Designing an antibody Fv against a WYL domain-containing protein

How does an antibody grip a surface where long, positively charged side chains lie among polar groups and hydrophobic patches? Burying such a surface strips away water, whose interactions must be replaced. That is the problem posed by the strands and loops of this site on a WYL domain-containing protein from Bacillaceae.

Target: MNKLLTRSLTEQSPIEIIYMTDHCNTTKRKVIIKKVNMDSVTAYCFLRKQLRTFRLDCILAAYPPMKYKERLSPIKRG

Starting design: VH: QITLKESGPTLVKPTQTLTLTCTVSGFSLTDYSVNWIRQPPGKALEWLGVIQLDGDTYYNAAFMSRLTITKDNSKNQVVLTMNNMDPVDTATYYCARNTKYEPGQAADYWGQGTLVTVSS VL: DIQMTQSPSSLSASVGDRVTITCKASQDIDDALAWYQQKPGKAPKLLIYDASYRATGVPDRFSGSGYGTDFTFTISSLQPEDIATYFCQQDMNGPKTFGQGTKLEIK

Structure prediction before any mutation:
């Protein structure tokens, strides 16, 4: 189980996933994981504005969302 | 066998409240969301709303002030309540199950529909 | 809300003809589009989901394509039993919305 999926569930925090829609296409989704099933996850999808079920074998990657307003350039930080 | 069936009154007077029940079989309401969709005679389909796995509902804004969708997972029932019916609400009313998984969500099984006529 | 503009509104064709129906979304919906067939007095039947995949049991003369805003539904060789009204539907987000339908008749 990807640790970011588990962390999203426990913290109710958003993550981004790359989801395979077919062999040639992917979609990037911002989600909050609500339930982990054996072969899928149920999550609130910000794109769909609804709960959606994602097959685990179609989740190609997961990563935390970038927080642009809190990010400072390394040159500008002490 | 996956089935959905709409039941309820077929004739309603203006201003009355319509209550329709969708009874489902062959799948669990904890796994699939269910839509209510209507079709006025000779016109396009109109999506009314959906009840999701967890019981959350989303409604078409045009109907939101007078529409309620509820369910009972143990009875396999989804209920549409629509207040203040008007003759323009005369339509065939369908319940329809959404596919389970992303990507996209299509209505893969439909009830046969029930014609509701609103007139004096 | 996402508006679905379907064209043509009606179509007359001969058996064996190639038939094409288009659907345009008012904003990007990726591949989140379905096509339905509705025969008179019957509930709609799902033909195509995710823009291009045939539902189980749907003959291979029915196909769909598109991504983003412009979508096409094709019957490669029209059969008599294909007389129906055809609808597109987006399921990207918000209220699910349908095209106005295309009534298909045999000449």
């Amino acid at each position: 189980m990807n640790k970011l999926l588990t962390r999203s569930l426990t913290e109710q925090s958003p993550i981004e996933i790359i989801y395979m829609t077919d062999h040639c296409n992917t979609t990037k989704r911002k989600v909050i994981i609500k339930k982990v099933n054996m072969d899928s996850v149920t999550a609130y999808c910000f794109l769909r504005k609804q709960l959606r079920t994602f097959r685990l074998d179609c989740i190609l990657a997961a990563y935390p969302p970038m927080k642009y307003k809190e990010r400072l350039s390394p040159i500008k930080r002490g | 066998q996956i089935t959905l069936k709409e039941s309820g009154p077929t004739l309603v007077k203006p201003t009355q409240t319509l209550t329709l029940t969708c009874t489902v079989s062959g799948f669990s309401l904890t796994d699939y969301s269910v839509n209510w969709i209507r079709q006025p005679p000779g016109k396009a389909l109109e999506w009314l709303g959906v009840i999701q796995l967890d019981g959350d509902t989303y409604y078409n804004a045009a109907f939101m002030s007078r529409l309620t969708i509820t369910k009972d997972n143990s009875k396999n029932q989804v209920v549409l309540t629509m207040n203040n019916m008007d003759p323009v609400d005369t339509a065939t009313y369908y319940c329809a199950r959404n596919t389970k998984y992303e990507p996209g969500q299509a209505a893969d099984y439909w009830g046969q529909g029930t014609l509701v006529t609103v007139s004096s | 809300d996402i508006q679905m503009t379907q064209s043509p509104s009606s179509l007359s064709a001969s058996v064996g003809d190639r038939v094409t129906i288009t659907c345009k979304a008012s904003q990007d919906i990726d591949d989140a589009l379905a096509w339905y067939q509705q025969k008179p007095g019957k509930a709609p039947k799902l033909l195509i989901y995710d823009a291009s995949y045939r539902a189980t049991g749907v003959p291979d003369r029915f196909s769909g394509s598109g991504y983003g805003t412009d979508f096409t539904f094709t019957i490669s060789s029209l059969q008599p039993e294909d007389i129906a009204t055809y609808f597109c539907q987006q399921d990207m987000n918000g209220p699910k919305t349908f095209g106005q339908g295309t009534k298909l008749e045999i000449k």

All structures and outcomes here are computed, and none is measured in an experiment. Binder residues are marked VH or VL and numbered sequentially along each chain; unmarked residues belong to the target.

1. What happens with glutamate in place of VH Gln52 and lysine in place of VL Asn93? Prediction: the mutant is inferior to the start by the score. VH Gln52 originally rests against Gln50 and Leu51 and hydrogen-bonds to the Leu51 backbone, while VL Asn93 grazes Leu47 and Arg48. The mutant cannot be placed reliably, and neither substitution can be singled out.

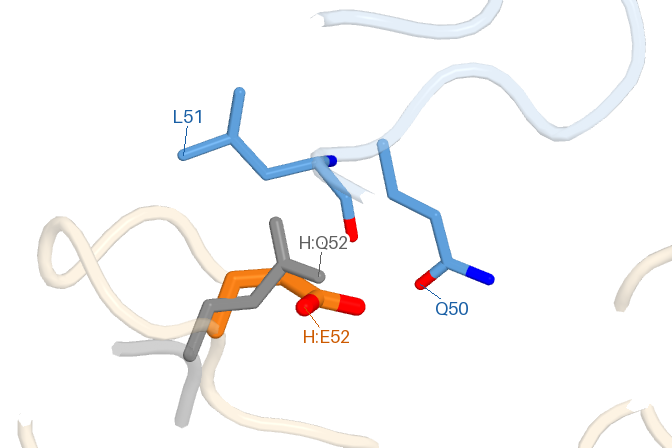
Glutamate in place of VH Gln52 near Gln50 and Leu51, with the old side chain gray, the new one orange and target residues blue. Only one of the repeated predictions is pictured each time, with dashes for its possible hydrogen bonds; the text counts only contacts that most of the models share.

2. How about isoleucine in place of VH Glu102, in CDR-H3? Prediction: binding is far less likely, by the model. The glutamate forms salt bridges with Arg29, Arg48 and Arg52, lies against Tyr19 and Phe54, and hydrogen-bonds through its backbone to Tyr19 and Thr53. Isoleucine yields no dependable pose, plausibly because a hydrocarbon cannot balance the clustered arginines.

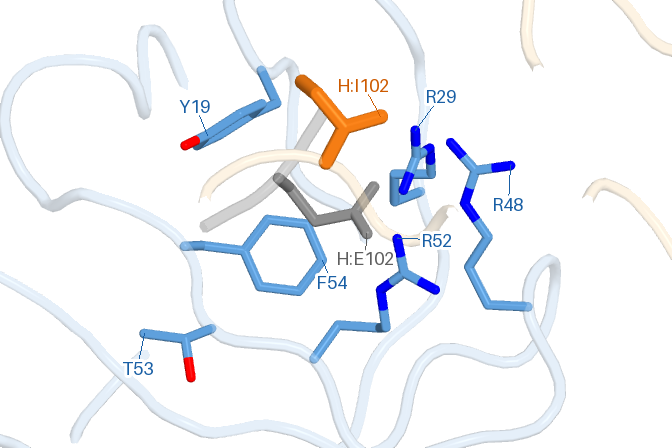
Isoleucine in place of VH Glu102, overlaid on the earlier pose with Tyr19, Arg29, Arg48 and Arg52.

3. What does phenylalanine in place of VH Tyr58 do? Prediction: the mutant is about level by the score, and the starting design stays. This CDR-H2 tyrosine only brushes Tyr44, Lys49 and Gln50, and phenylalanine makes no lasting contact. The hydroxyl seems to contribute little.

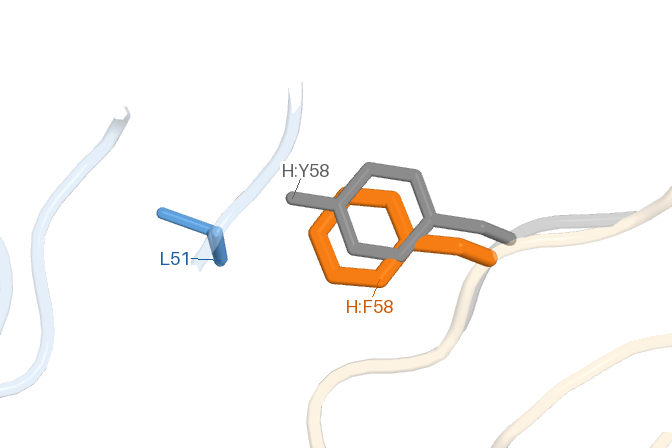
Phenylalanine in place of VH Tyr58, with Leu51 drawn and the old binder overlaid on the new pose.

4. What about isoleucine in place of VH Leu53 and aspartate in place of VH Glu102? Prediction: by the score, this pair is inferior. VH Ile53 gains packing against Thr42 and Leu51. Aspartate, one carbon shorter than glutamate, still bridges to Arg29 and Arg52 but misses Arg48. Reach may therefore matter alongside charge, though either substitution could be responsible.

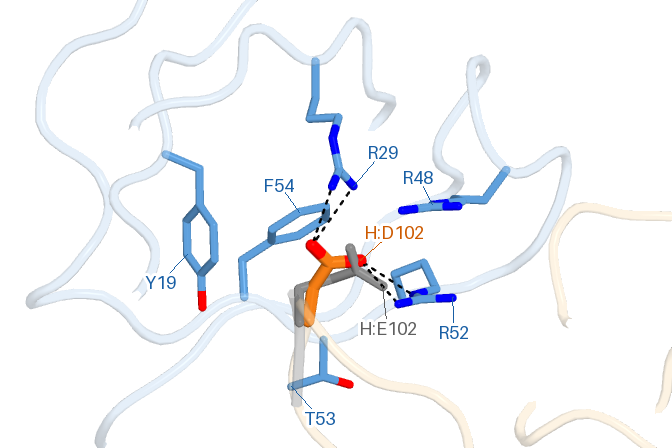
Aspartate in place of VH Glu102, with Tyr19, Arg29, Arg48 and Arg52.

5. What follows from proline in place of VL Asp50 and lysine in place of VL Asn93? Prediction: the mutant is superior by the score, and both substitutions carry forward. VL position 50 has no persistent target contact either way, and the lysine merely adds Lys49 to its glancing neighbours. Elsewhere, the VH Pro103 backbone gains a hydrogen bond to Arg29 while VH Gly104 loses one to Arg52. These contacts do not clearly explain the gain.

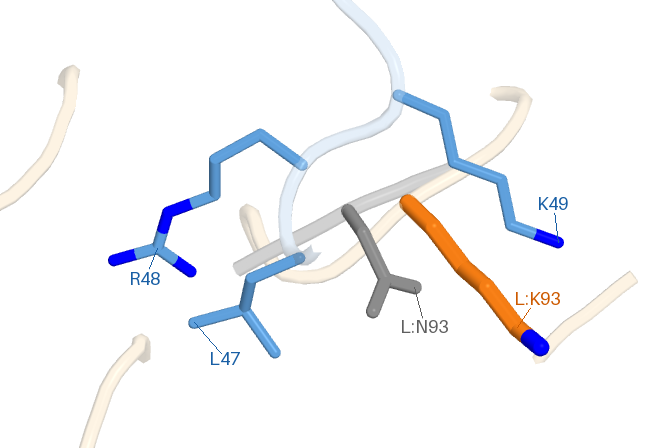
Lysine in place of VL Asn93, beside Leu47, Arg48 and Lys49.

6. And glycine in place of VH Gln105, in CDR-H3? Prediction: by the model, this mutant is far less likely to bind than the best design so far. Glutamine lies along Arg52 and hydrogen-bonds to it, whereas glycine hardly reaches it. VH Gly104 regains its bond to Arg52, but VH Pro103 loses backbone bonds to Arg29 and Arg48, suggesting that the glutamine also helps position the loop.

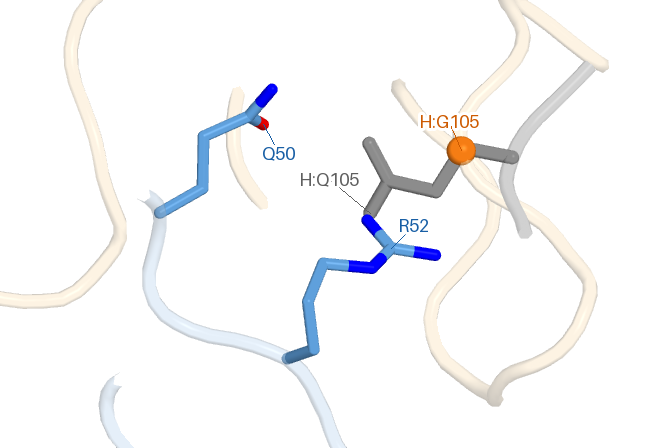
Glycine in place of VH Gln105, with Gln50 and Arg52.

7. What if we combine phenylalanine in place of VH Tyr58, glutamate in place of VH Pro103 and glycine in place of VH Gln105? Prediction: the combination is far inferior by the score. The original residues contact Gln50, Thr21 and Arg52, respectively, and the mutant has no trustworthy pose. The glycine, costly alone, may be explanation enough.

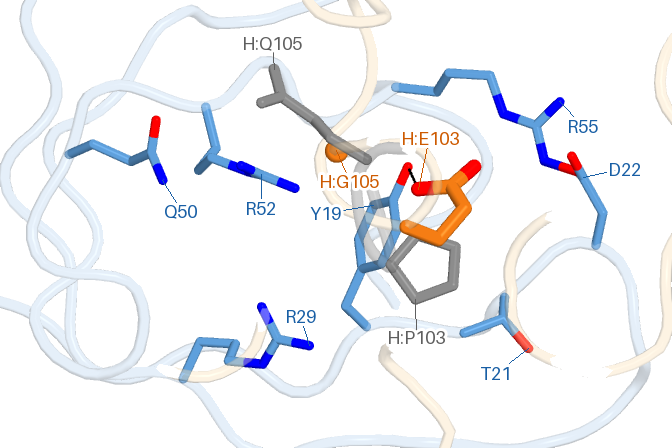
Glutamate in place of VH Pro103 and glycine in place of VH Gln105, with Thr21, Arg29 and Arg52.

8. How does isoleucine in place of VL Pro95 fare? Prediction: it is more likely to bind, by the model, and is kept. Neither residue holds a contact with the target. However, neighbouring VL Gly94 gains a backbone hydrogen bond to Gln50, and VL Tyr67 settles against Asn25. Removing proline's backbone constraint may let CDR-L3 fit more closely.

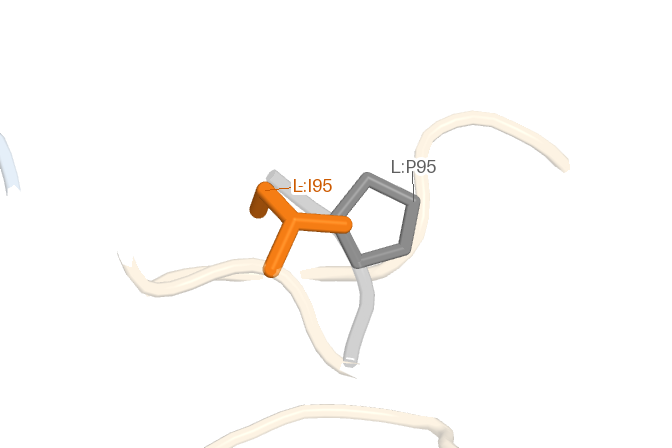
Isoleucine in place of VL Pro95, with the old binder overlaid on the new pose and no target residue near enough to draw.

9. What comes of glutamate in place of VH Gln52, glycine in place of VH Thr99 and tyrosine in place of VH Ala106? Prediction: superior by the score, this becomes the best design so far. VH position 52 gives up a hydrogen bond to Gln50, and none of the new residues steadily touches the target. The pose shifts: VH Glu102 packs against Arg29 and Arg48 but loses its Arg52 salt bridge, VH Gln105 bonds to the Thr53 backbone, and CDR-H2 loses packing against Gln50 and Leu51. The benefit appears indirect and cannot be assigned to one substitution.

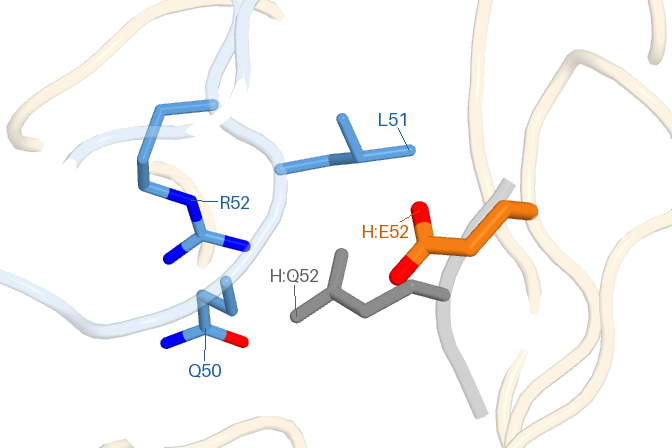
Glutamate in place of VH Gln52, with Gln50, Leu51 and Arg52.

10. What about serine in place of VH Asp54 and isoleucine in place of VH Tyr101? Prediction: by the model, binding becomes far less likely. VH Asp54 only skims Leu51, but the tyrosine hydrogen-bonds to Asp39 and rests on Ser40, Thr53 and Arg55. No reliable pose emerges, and losing the ring and hydroxyl is the likelier cause.

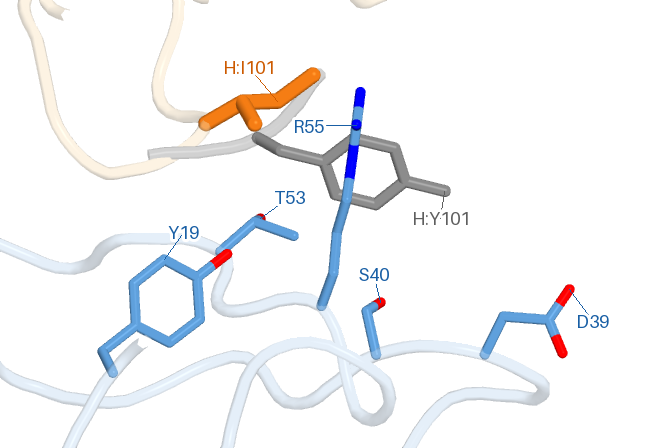
Isoleucine in place of VH Tyr101, with Asp39, Ser40, Thr53 and Arg55.

11. How do histidine in place of VH Gln105 and asparagine in place of VL Tyr53 compare? Prediction: they are far inferior by the score. Histidine preserves the Arg52 contacts but not the Thr53 backbone bond. In CDR-L2, tyrosine's packing against His23 and hydrogen bond to Asn25 give way to a faint contact with Asp22. VH Glu102 also trades its Arg48 salt bridge for one with Arg52. Any of these changes could contribute.

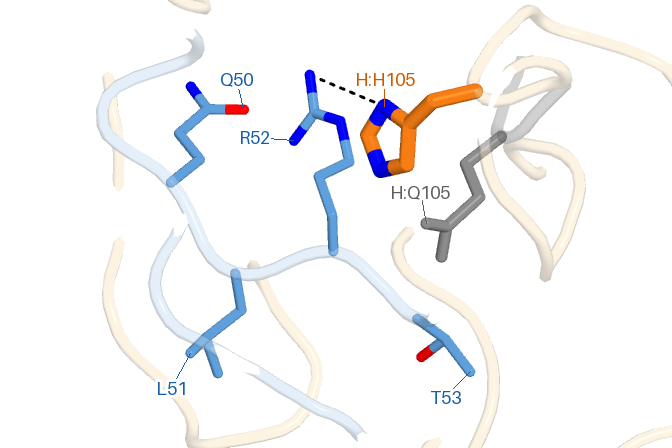
Histidine in place of VH Gln105, with Arg52 and Thr53.

12. What happens with aspartate in place of both VH Glu102 and VL Lys93? Prediction: the mutant is far less likely to bind, by the model. VH Asp102 again pairs with Arg29 and Arg52 and misses Arg48. VL Lys93 makes a backbone-to-backbone bond with Arg48 and leans on Lys49, whereas VL Asp93 only grazes that region. Extra negative charge apparently cannot replace fit.

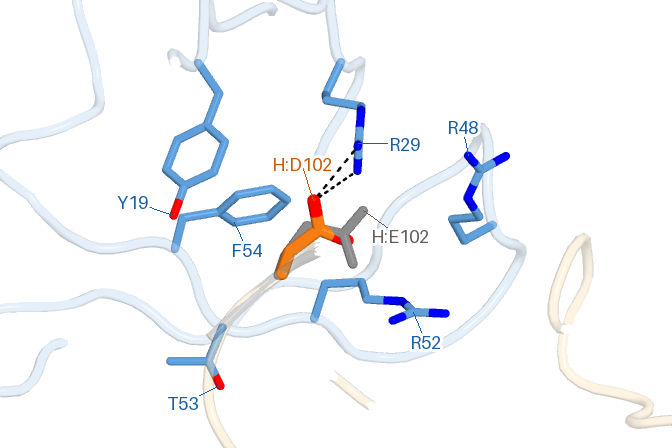
Aspartate in place of VH Glu102, among Arg29, Arg48, Arg52 and Phe54.

13. And glutamine in place of both VH Glu102 and VL Asp31? Prediction: by the score, the result is far inferior. Both acids form salt bridges with Arg48, and VH Glu102 also pairs with Arg29. Neutral amides can hydrogen-bond but cannot form those ion pairs, which may explain why the pose becomes uncertain.

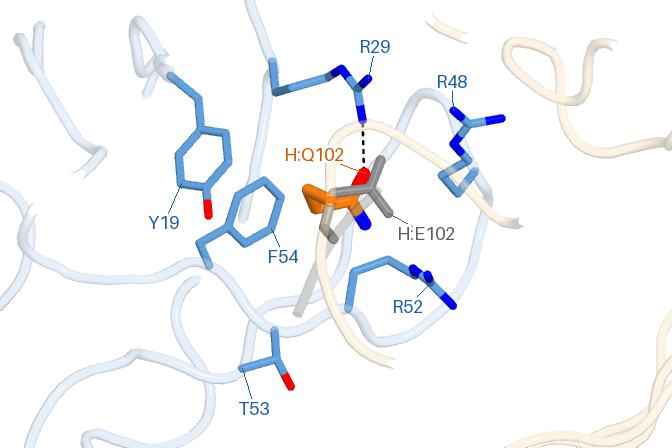
Glutamine in place of VH Glu102, with Tyr19, Arg29, Arg48 and Arg52.

14. What do leucine in place of VH Tyr101 and valine in place of VL Pro50 bring? Prediction: binding is much less likely, by the model. The proline only brushes His23, while the tyrosine engages Asp39, Ser40, Thr53 and Arg55. The mutant has no convincing placement. An aliphatic side chain again seems a poor replacement for this tyrosine, although neither mutant isolates that substitution.

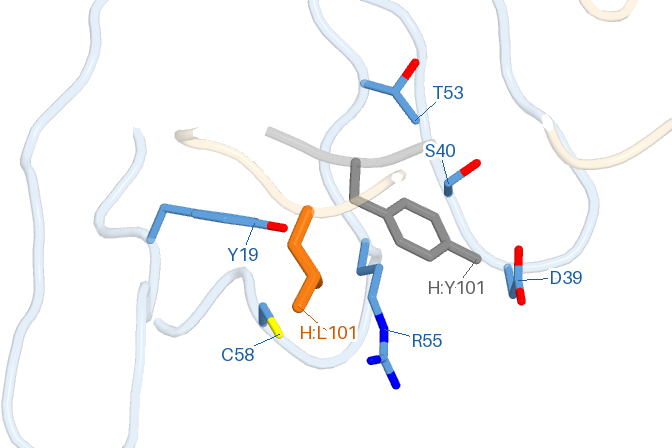
Leucine in place of VH Tyr101, with Asp39, Ser40, Thr53 and Arg55.

15. What about glycine in place of VH Gln105 and arginine in place of VL Tyr53? Prediction: this mutant is far inferior by the score. Glycine loses the contacts with Arg52 and Thr53, and arginine exchanges those with His23 and Asn25 for light touches on Thr21 and Asp22. The pose shifts too. Since glycine alone is costly in an earlier design, the arginine's share is unclear.

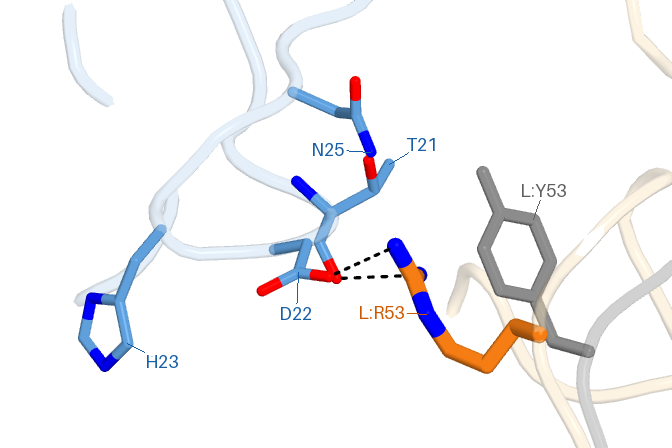
Arginine in place of VL Tyr53, with Thr21, Asp22, His23 and Asn25.

The best design overall is mutant 9, far superior to the start by the score and with a confidently predicted interface. It carries VH Glu52, Gly99 and Tyr106, together with VL Pro50, Lys93 and Ile95.

Final design: VH: QITLKESGPTLVKPTQTLTLTCTVSGFSLTDYSVNWIRQPPGKALEWLGVIELDGDTYYNAAFMSRLTITKDNSKNQVVLTMNNMDPVDTATYYCARNGKYEPGQYADYWGQGTLVTVSS VL: DIQMTQSPSSLSASVGDRVTITCKASQDIDDALAWYQQKPGKAPKLLIYPASYRATGVPDRFSGSGYGTDFTFTISSLQPEDIATYFCQQDMKGIKTFGQGTKLEIK

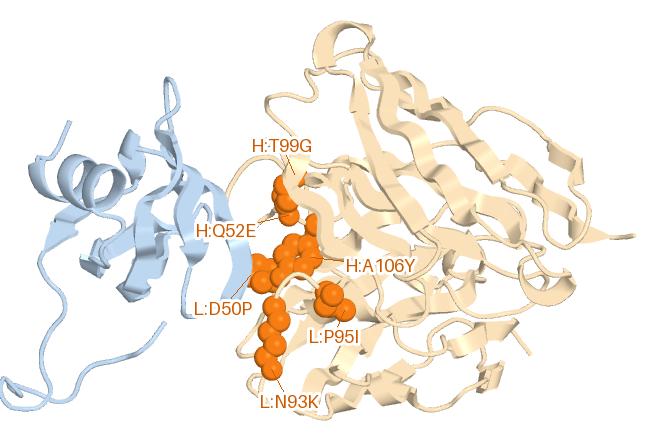
The final complex, with the target pale blue, the binder pale orange and side chains that differ from the start as orange spheres.

What, then, does this target want? The predictions favor a CDR-H3 with glutamate at VH 102, long enough to pair with both Arg29 and Arg48, and glutamine at VH 105 to engage Arg52 and the Thr53 backbone. On evidence from paired substitutions, they also favor tyrosines that both pack and hydrogen-bond at VH 101 and VL 53.

Around this core, VL Asp30 and VL Asp31 pair with Arg48, VL Asp91 pairs with Arg52, and the CDR-L3 backbone bonds to Arg48 and Gln50. The predicted gains come from positions with little or modest direct contact, most clearly isoleucine at VL 95. The predictions favor exploring such supporting positions while avoiding a shorter or uncharged residue at VH 102, glycine at VH 105 and, probably, aliphatic side chains at VH 101.